Target, a bacterial hypoxanthine phosphoribosyltransferase: MTYEHSRRQHLTLLISRSVIEETVMRLAAQISEDYRGKELVAVGILKGAFIFMADLVRRLDIPLEVDFVTVSSYGSCTESSRTVTMRHDMTTDVNGKDVLVIEDIVDSGHTVCFVVEHLKARGAASVRMCALADKPSRREQDVRIDYLGFTVPDKFVVGYGLDFDNKFRYLPDIYALEGHATQR

Starting design, a 63-residue minibinder: MKEIKSKEEYYRLLREAEEKGEREKLVELLKEYDKNEDGVIKIHNRKGEIIDAFIDGERFKVL

Here is the predicted structure of the unmutated complex.
């Protein structure tokens, strides 16, 4: 399917790359201050967080290890069978260590809740959460976001690692994806 | 029933409040816009106060 050539995507700018950079710098300063004199294991949730995490960790002024997980949030049509599973687990030993989970966007909260509980079960001394974006209108699980970039409207957001159907991740800005051409 | 202001009218009122440093009015306008249009991106400081807001990529400084 010639997806990109056969469709008109209506993209409305939400956050420019310069504002994203300002946001990353602000979050990095907050995290660096909070973890001063400590070591950190930074765990990115792929694929969406890959750009945000790369920019963030290069600005952290603390010793750290970097690792990643991927999860599958495959659910059935019933609300009682929605499942989050570990697709690819990290290899870093987190026992007794301070861990920061890095996510692109929190909406339902299920992925974050699953990963945080997984790390606690592995013996992490602490687990905190950093999210670039929060979509609280979609919340299903009560989650704590310790470091938040910004809140987003109840719209489909793409760019800076955020995708629709694995598209648009590479865009340097964040957009709302609108219009009939984007609906299935 | 309250009628929704046009987007253009919201932009005018938001810019006016921003220019005058009327922070409480700016926050009220942003909440009203967001309630009716659902299009505001917000940045908060650690105290939970809105410091910046964005509508269609346009920045409105709150603090």

The target site combines a strand (Thr12 to Ile15), a helix face (Val19, Glu22, Thr23, Arg26, Gln30 and Asp34) and a loop (Tyr147 and Gly149 to Lys155). All structures and binding effects here are computed, and none is measured in a laboratory. Each variant carries mutations in the binder and is compared with the template, the best design up to that point.

Does Lys42 to Phe, in the binder's first strand, make it a weaker binder?

Prediction: Not weaker; stronger, in fact. Both residues hydrogen-bond to target Thr151 through their backbone, so the contacts do not explain the gain. Phenylalanine is well suited to strands and may steady this one. This variant becomes the template.

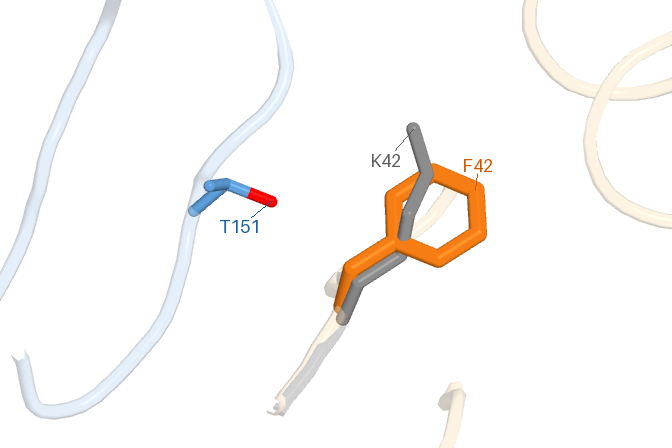
Lys42 to Phe beside target Thr151, with the old side chain gray, the new one orange and target residues blue. Throughout, dashed lines are the polar contacts of just the one model drawn; the text counts only contacts that most of the models share.

Would Asp38 to Glu with Ile43 to Ala make binding worse or better?

Prediction: Neither. In its loop, Asp38 hydrogen-bonds to the backbone of target Asp154 but also puts like charges together, whereas Glu38 only grazes target Lys155. Ala43 trims already light strand contacts, and binder Ile51 now rests on target Arg26. Losses and gains may cancel, and the template stays.

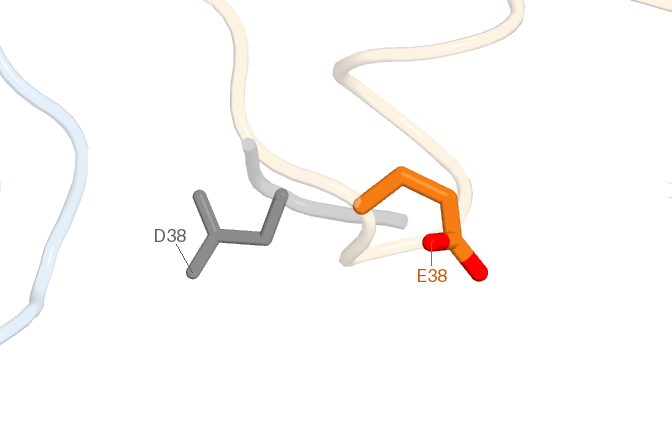
Asp38 to Glu, with the old binder laid onto the new pose and no target residue near enough to draw.

How does Ile41 to Phe with Phe42 to Tyr stack up against the template?

Prediction: Far behind it, with no reliable bound arrangement. In the template's first strand, Ile41 nestles against target Leu14, Ile15, Phe150 and Val152. A ring may be too bulky there, though the tyrosine could share the blame.

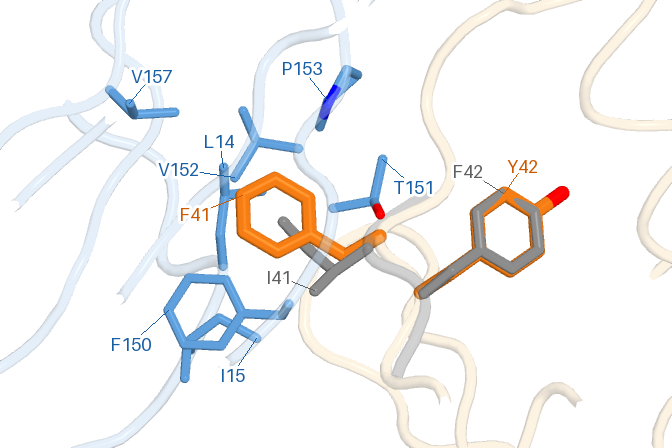
Ile41 to Phe and Phe42 to Tyr, with target Leu14, Ile15, Phe150 to Pro153 and Val157.

Is binding weaker with Glu37 to Asp, in the second helix, and Val40 to Thr, in the following loop?

Prediction: Yes, much weaker. The shorter Asp37 loses a faint touch on target Lys155, and the more polar Thr40 loses one on target Val152. Binder Asp38 also leaves target Asp154, and binder Gly57 loses its backbone hydrogen bond to target Leu13. These scattered losses suggest that the binder shifts as a whole.

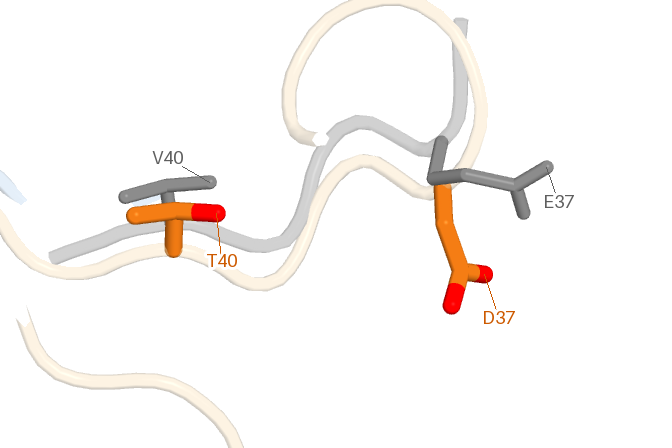
Val40 to Thr and Glu37 to Asp, with no target residue within drawing range.

Would Phe42 to Lys together with Ile43 to Leu hurt binding or help it?

Prediction: Hurt it greatly. Lys42 keeps the backbone pairing with target Thr151 but loses the additional hydrogen bond there. Leu43 settles on target Phe150 and binder Ile51 on target Arg26, to no net benefit. Undoing the earlier gain at position 42 probably contributes, but leucine's share is unknown.

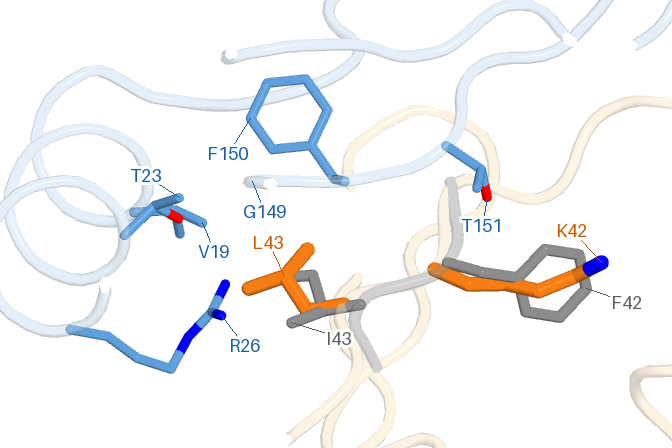
Ile43 to Leu and Phe42 to Lys, with target Val19, Thr23, Arg26 and Gly149 to Thr151.

Where does Phe42 to Asn stand relative to the template?

Prediction: Far behind. The model finds no dependable placement for the binder. Asparagine has the same backbone atoms to offer target Thr151, but it favors strands less than phenylalanine or lysine, which may unsettle the pairing.

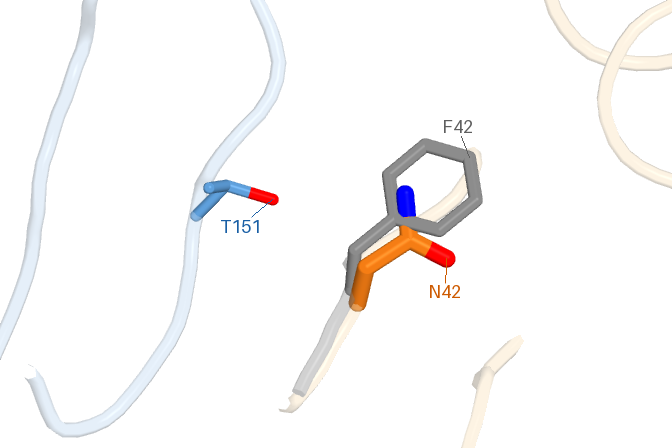
Phe42 to Asn beside target Thr151.

Does Arg59 to Lys, in the third strand, weaken binding?

Prediction: Yes, greatly. Arg59 forms a salt bridge with target Glu22, while Lys59 holds no lasting contact, and the bond from binder Gly57 to target Leu13 also goes. Since the charge is unchanged, arginine's reach and broad hydrogen-bonding tip probably matter.

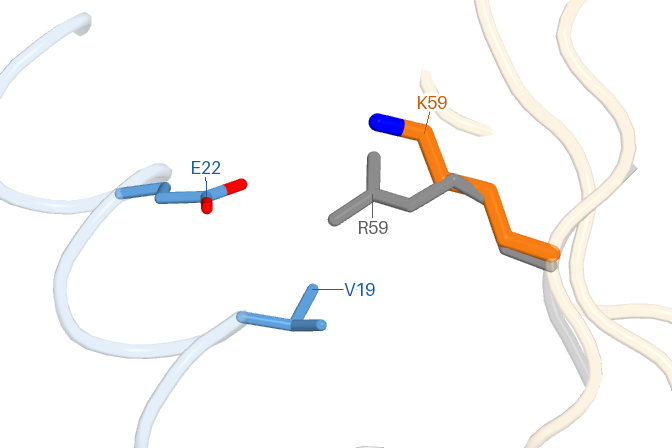
Arg59 to Lys with target Val19 and Glu22.

Would the loop mutations Asp38 to Ser and Asp56 to Gln make binding worse or better?

Prediction: Better. Ser38 removes the like-charge encounter with target Asp154 and makes a backbone hydrogen bond with target Lys155. Gln56 lies against target Thr12, which Asp56 only brushed. Relieved repulsion and closer packing could each help, evidently enough to offset losing the bond from binder Gly57 to target Leu13. Both mutations enter the template.

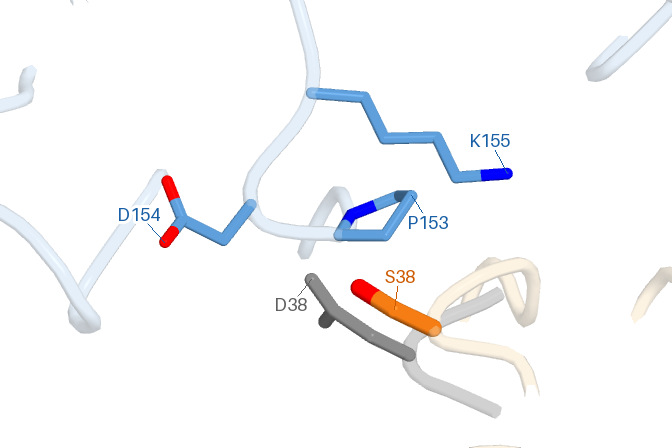
Asp38 to Ser with target Pro153, Asp154 and Lys155.

How does the loop mutation Arg46 to Leu compare with the template?

Prediction: It falls far behind. Arg46 leans on target Gln30 and forms a salt bridge with target Asp34. Leucine keeps the Gln30 contact and adds target Tyr147, but nonpolar packing apparently cannot replace the charge pair.

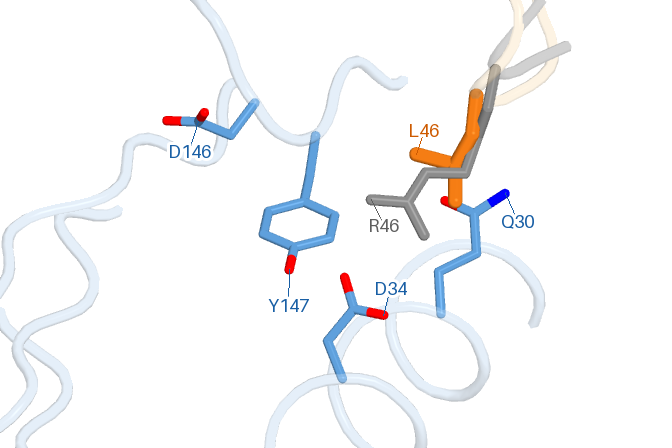
Arg46 to Leu with target Gln30, Asp34, Asp146 and Tyr147.

Do Gly39 to Pro and Ile43 to Arg make this a weaker binder?

Prediction: Yes, far weaker, and no trustworthy complex emerges. Gly39 skims target Leu14, Pro153 and Lys155, while Ile43 lightly meets target Thr23, Arg26, Gly149 and Phe150. Proline could distort the binder's loop, and arginine would bring a positive charge near target Arg26. Either might be responsible.

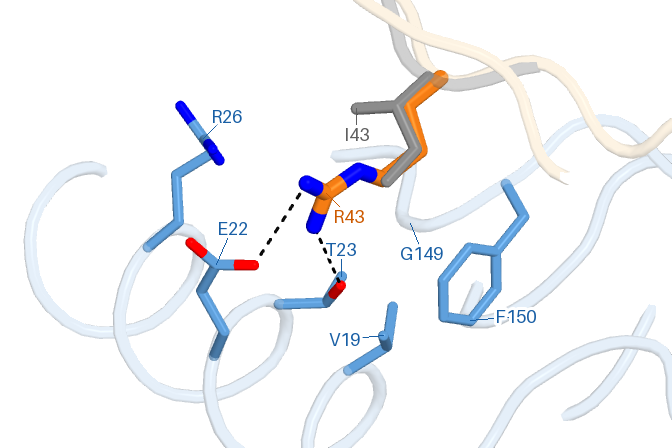
Ile43 to Arg with target Val19, Glu22, Thr23, Arg26, Gly149 and Phe150.

Would Phe54 to Ala, in the second strand, leave binding worse or better?

Prediction: Much worse. The ring covers target Val19, whereas alanine only grazes target Leu14. Binder Asp52 also ends up near the like-charged target Glu22. Lost hydrophobic contact, perhaps compounded by repulsion, is the likely cause.

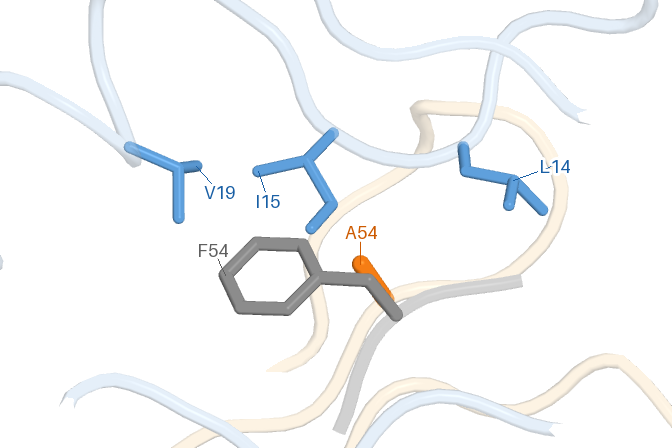
Phe54 to Ala with target Leu14, Ile15 and Val19.

How does Ile41 to Phe with Arg46 to Tyr measure up to the template?

Prediction: Far behind it, with no convincing docked structure. A ring again replaces Ile41 in its hydrophobic niche, and tyrosine lacks the charge to pair with target Asp34. Because the earlier loss of Arg46 is costly by itself, this variant cannot establish the harm from Phe41.

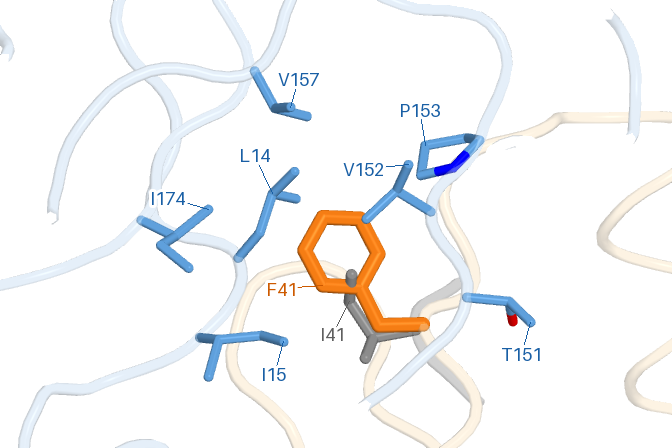
Ile41 to Phe with target Leu14, Ile15, Thr151 to Pro153, Val157 and Ile174.

Is the variant with Gly39 to Asn and Ile41 to Arg a weaker binder?

Prediction: Yes, by a wide margin, and its position on the target is uncertain. Arginine would push a long, charged side chain toward target Leu14, Ile15, Phe150 and Val152. The loop may also need glycine's flexibility, so the cause remains open.

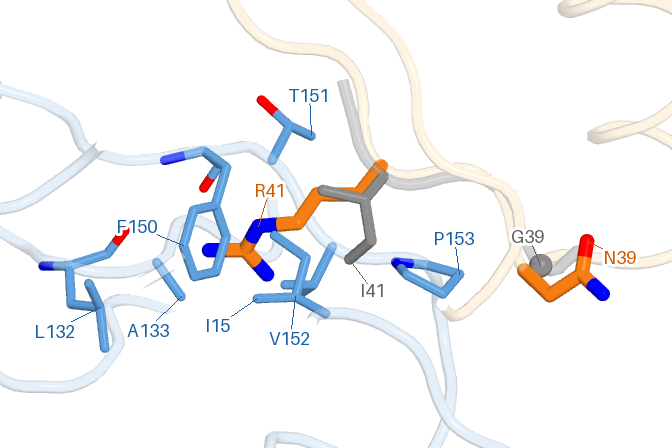
Ile41 to Arg and Gly39 to Asn, laid onto the earlier design's pose, with target Ile15, Leu132, Ala133 and Phe150 to Pro153.

Would Phe42 to Gly with Arg59 to Glu improve binding or impair it?

Prediction: Impair it severely, leaving no credible binding geometry. Glycine may loosen the strand that pairs with target Thr151, while glutamate would face target Glu22 with a like charge in place of a salt bridge. Both positions are also sensitive when mutated singly.

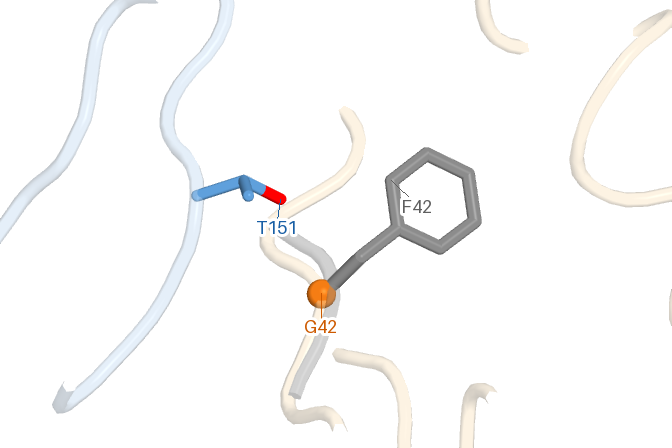
Phe42 to Gly beside target Thr151.

How does Arg23 to Ser, in the second helix, with Ile41 to Ser stack up against the template?

Prediction: Ahead of it. Ser41 gives up much of isoleucine's packing but keeps target Ile15 and gains a hydrogen bond to the backbone of target Thr151. Binder Ile43 now sits firmly on target Phe150, so a smaller residue at 41 may let the strand fit more closely. Binder position 23 has no sustained target contact before or after, though an indirect contribution is possible. The template takes both mutations.

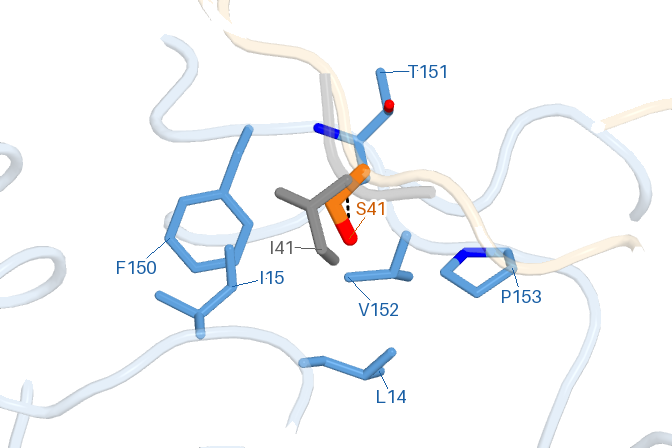
Ile41 to Ser with target Leu14, Ile15 and Phe150 to Pro153.

Does Glu22 to Asp, in a loop of the binder, weaken binding?

Prediction: Not weaker, just about equivalent. Neither residue engages the target steadily, and the charge is preserved, so little change is expected. The template stays.

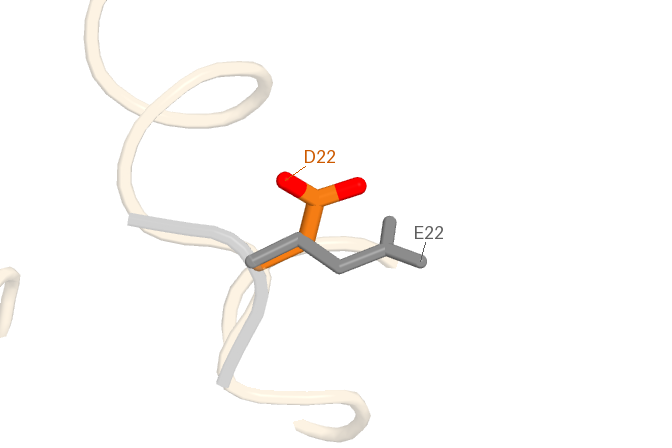
Binder Glu22 to Asp, with no target residue close enough to show.

The best design overall carries Arg23 to Ser, Asp38 to Ser, Ile41 to Ser, Lys42 to Phe and Asp56 to Gln. It is predicted to bind far better than the starting design, with a confidently modelled interface.

Final sequence: MKEIKSKEEYYRLLREAEEKGESEKLVELLKEYDKNESGVSFIHNRKGEIIDAFIQGERFKVL

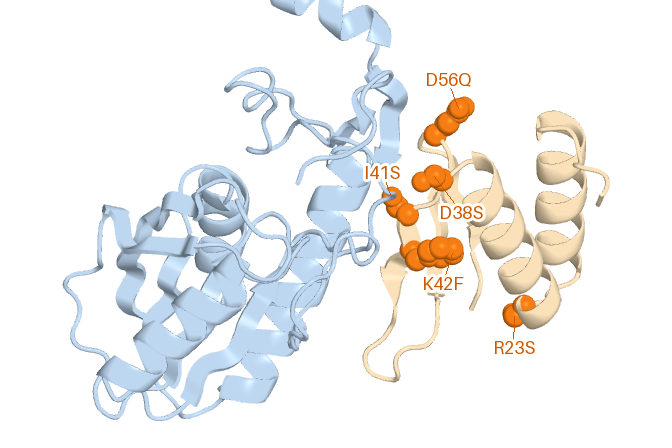
The final complex, with the target pale blue, the binder pale orange and side chains that differ from the start as orange spheres.

For this target, the predictions favor a binder strand that pairs with target Thr151. Phenylalanine does best among the residues tried at binder position 42, with a small hydrogen-bonding serine at 41 and isoleucine at 43 against target Phe150. Along the target helix, they favor binder Arg59 for Glu22, binder Arg46 for Asp34, and the large hydrophobic Phe54 over Val19 and neighboring Ile15.

At the edges, the favored residues are neutral and polar. In the final model, binder Ser38 hydrogen-bonds to the backbone of target Asp154, and binder Gln56 rests on target Thr12 while Gly57 again pairs with target Leu13. The predictions argue against replacing either bridging arginine, shrinking Phe54 or putting asparagine at 42. Bulky residues at 41, replacements for Gly39 and negative charge at 38 also look best avoided, though that evidence comes only from paired mutations.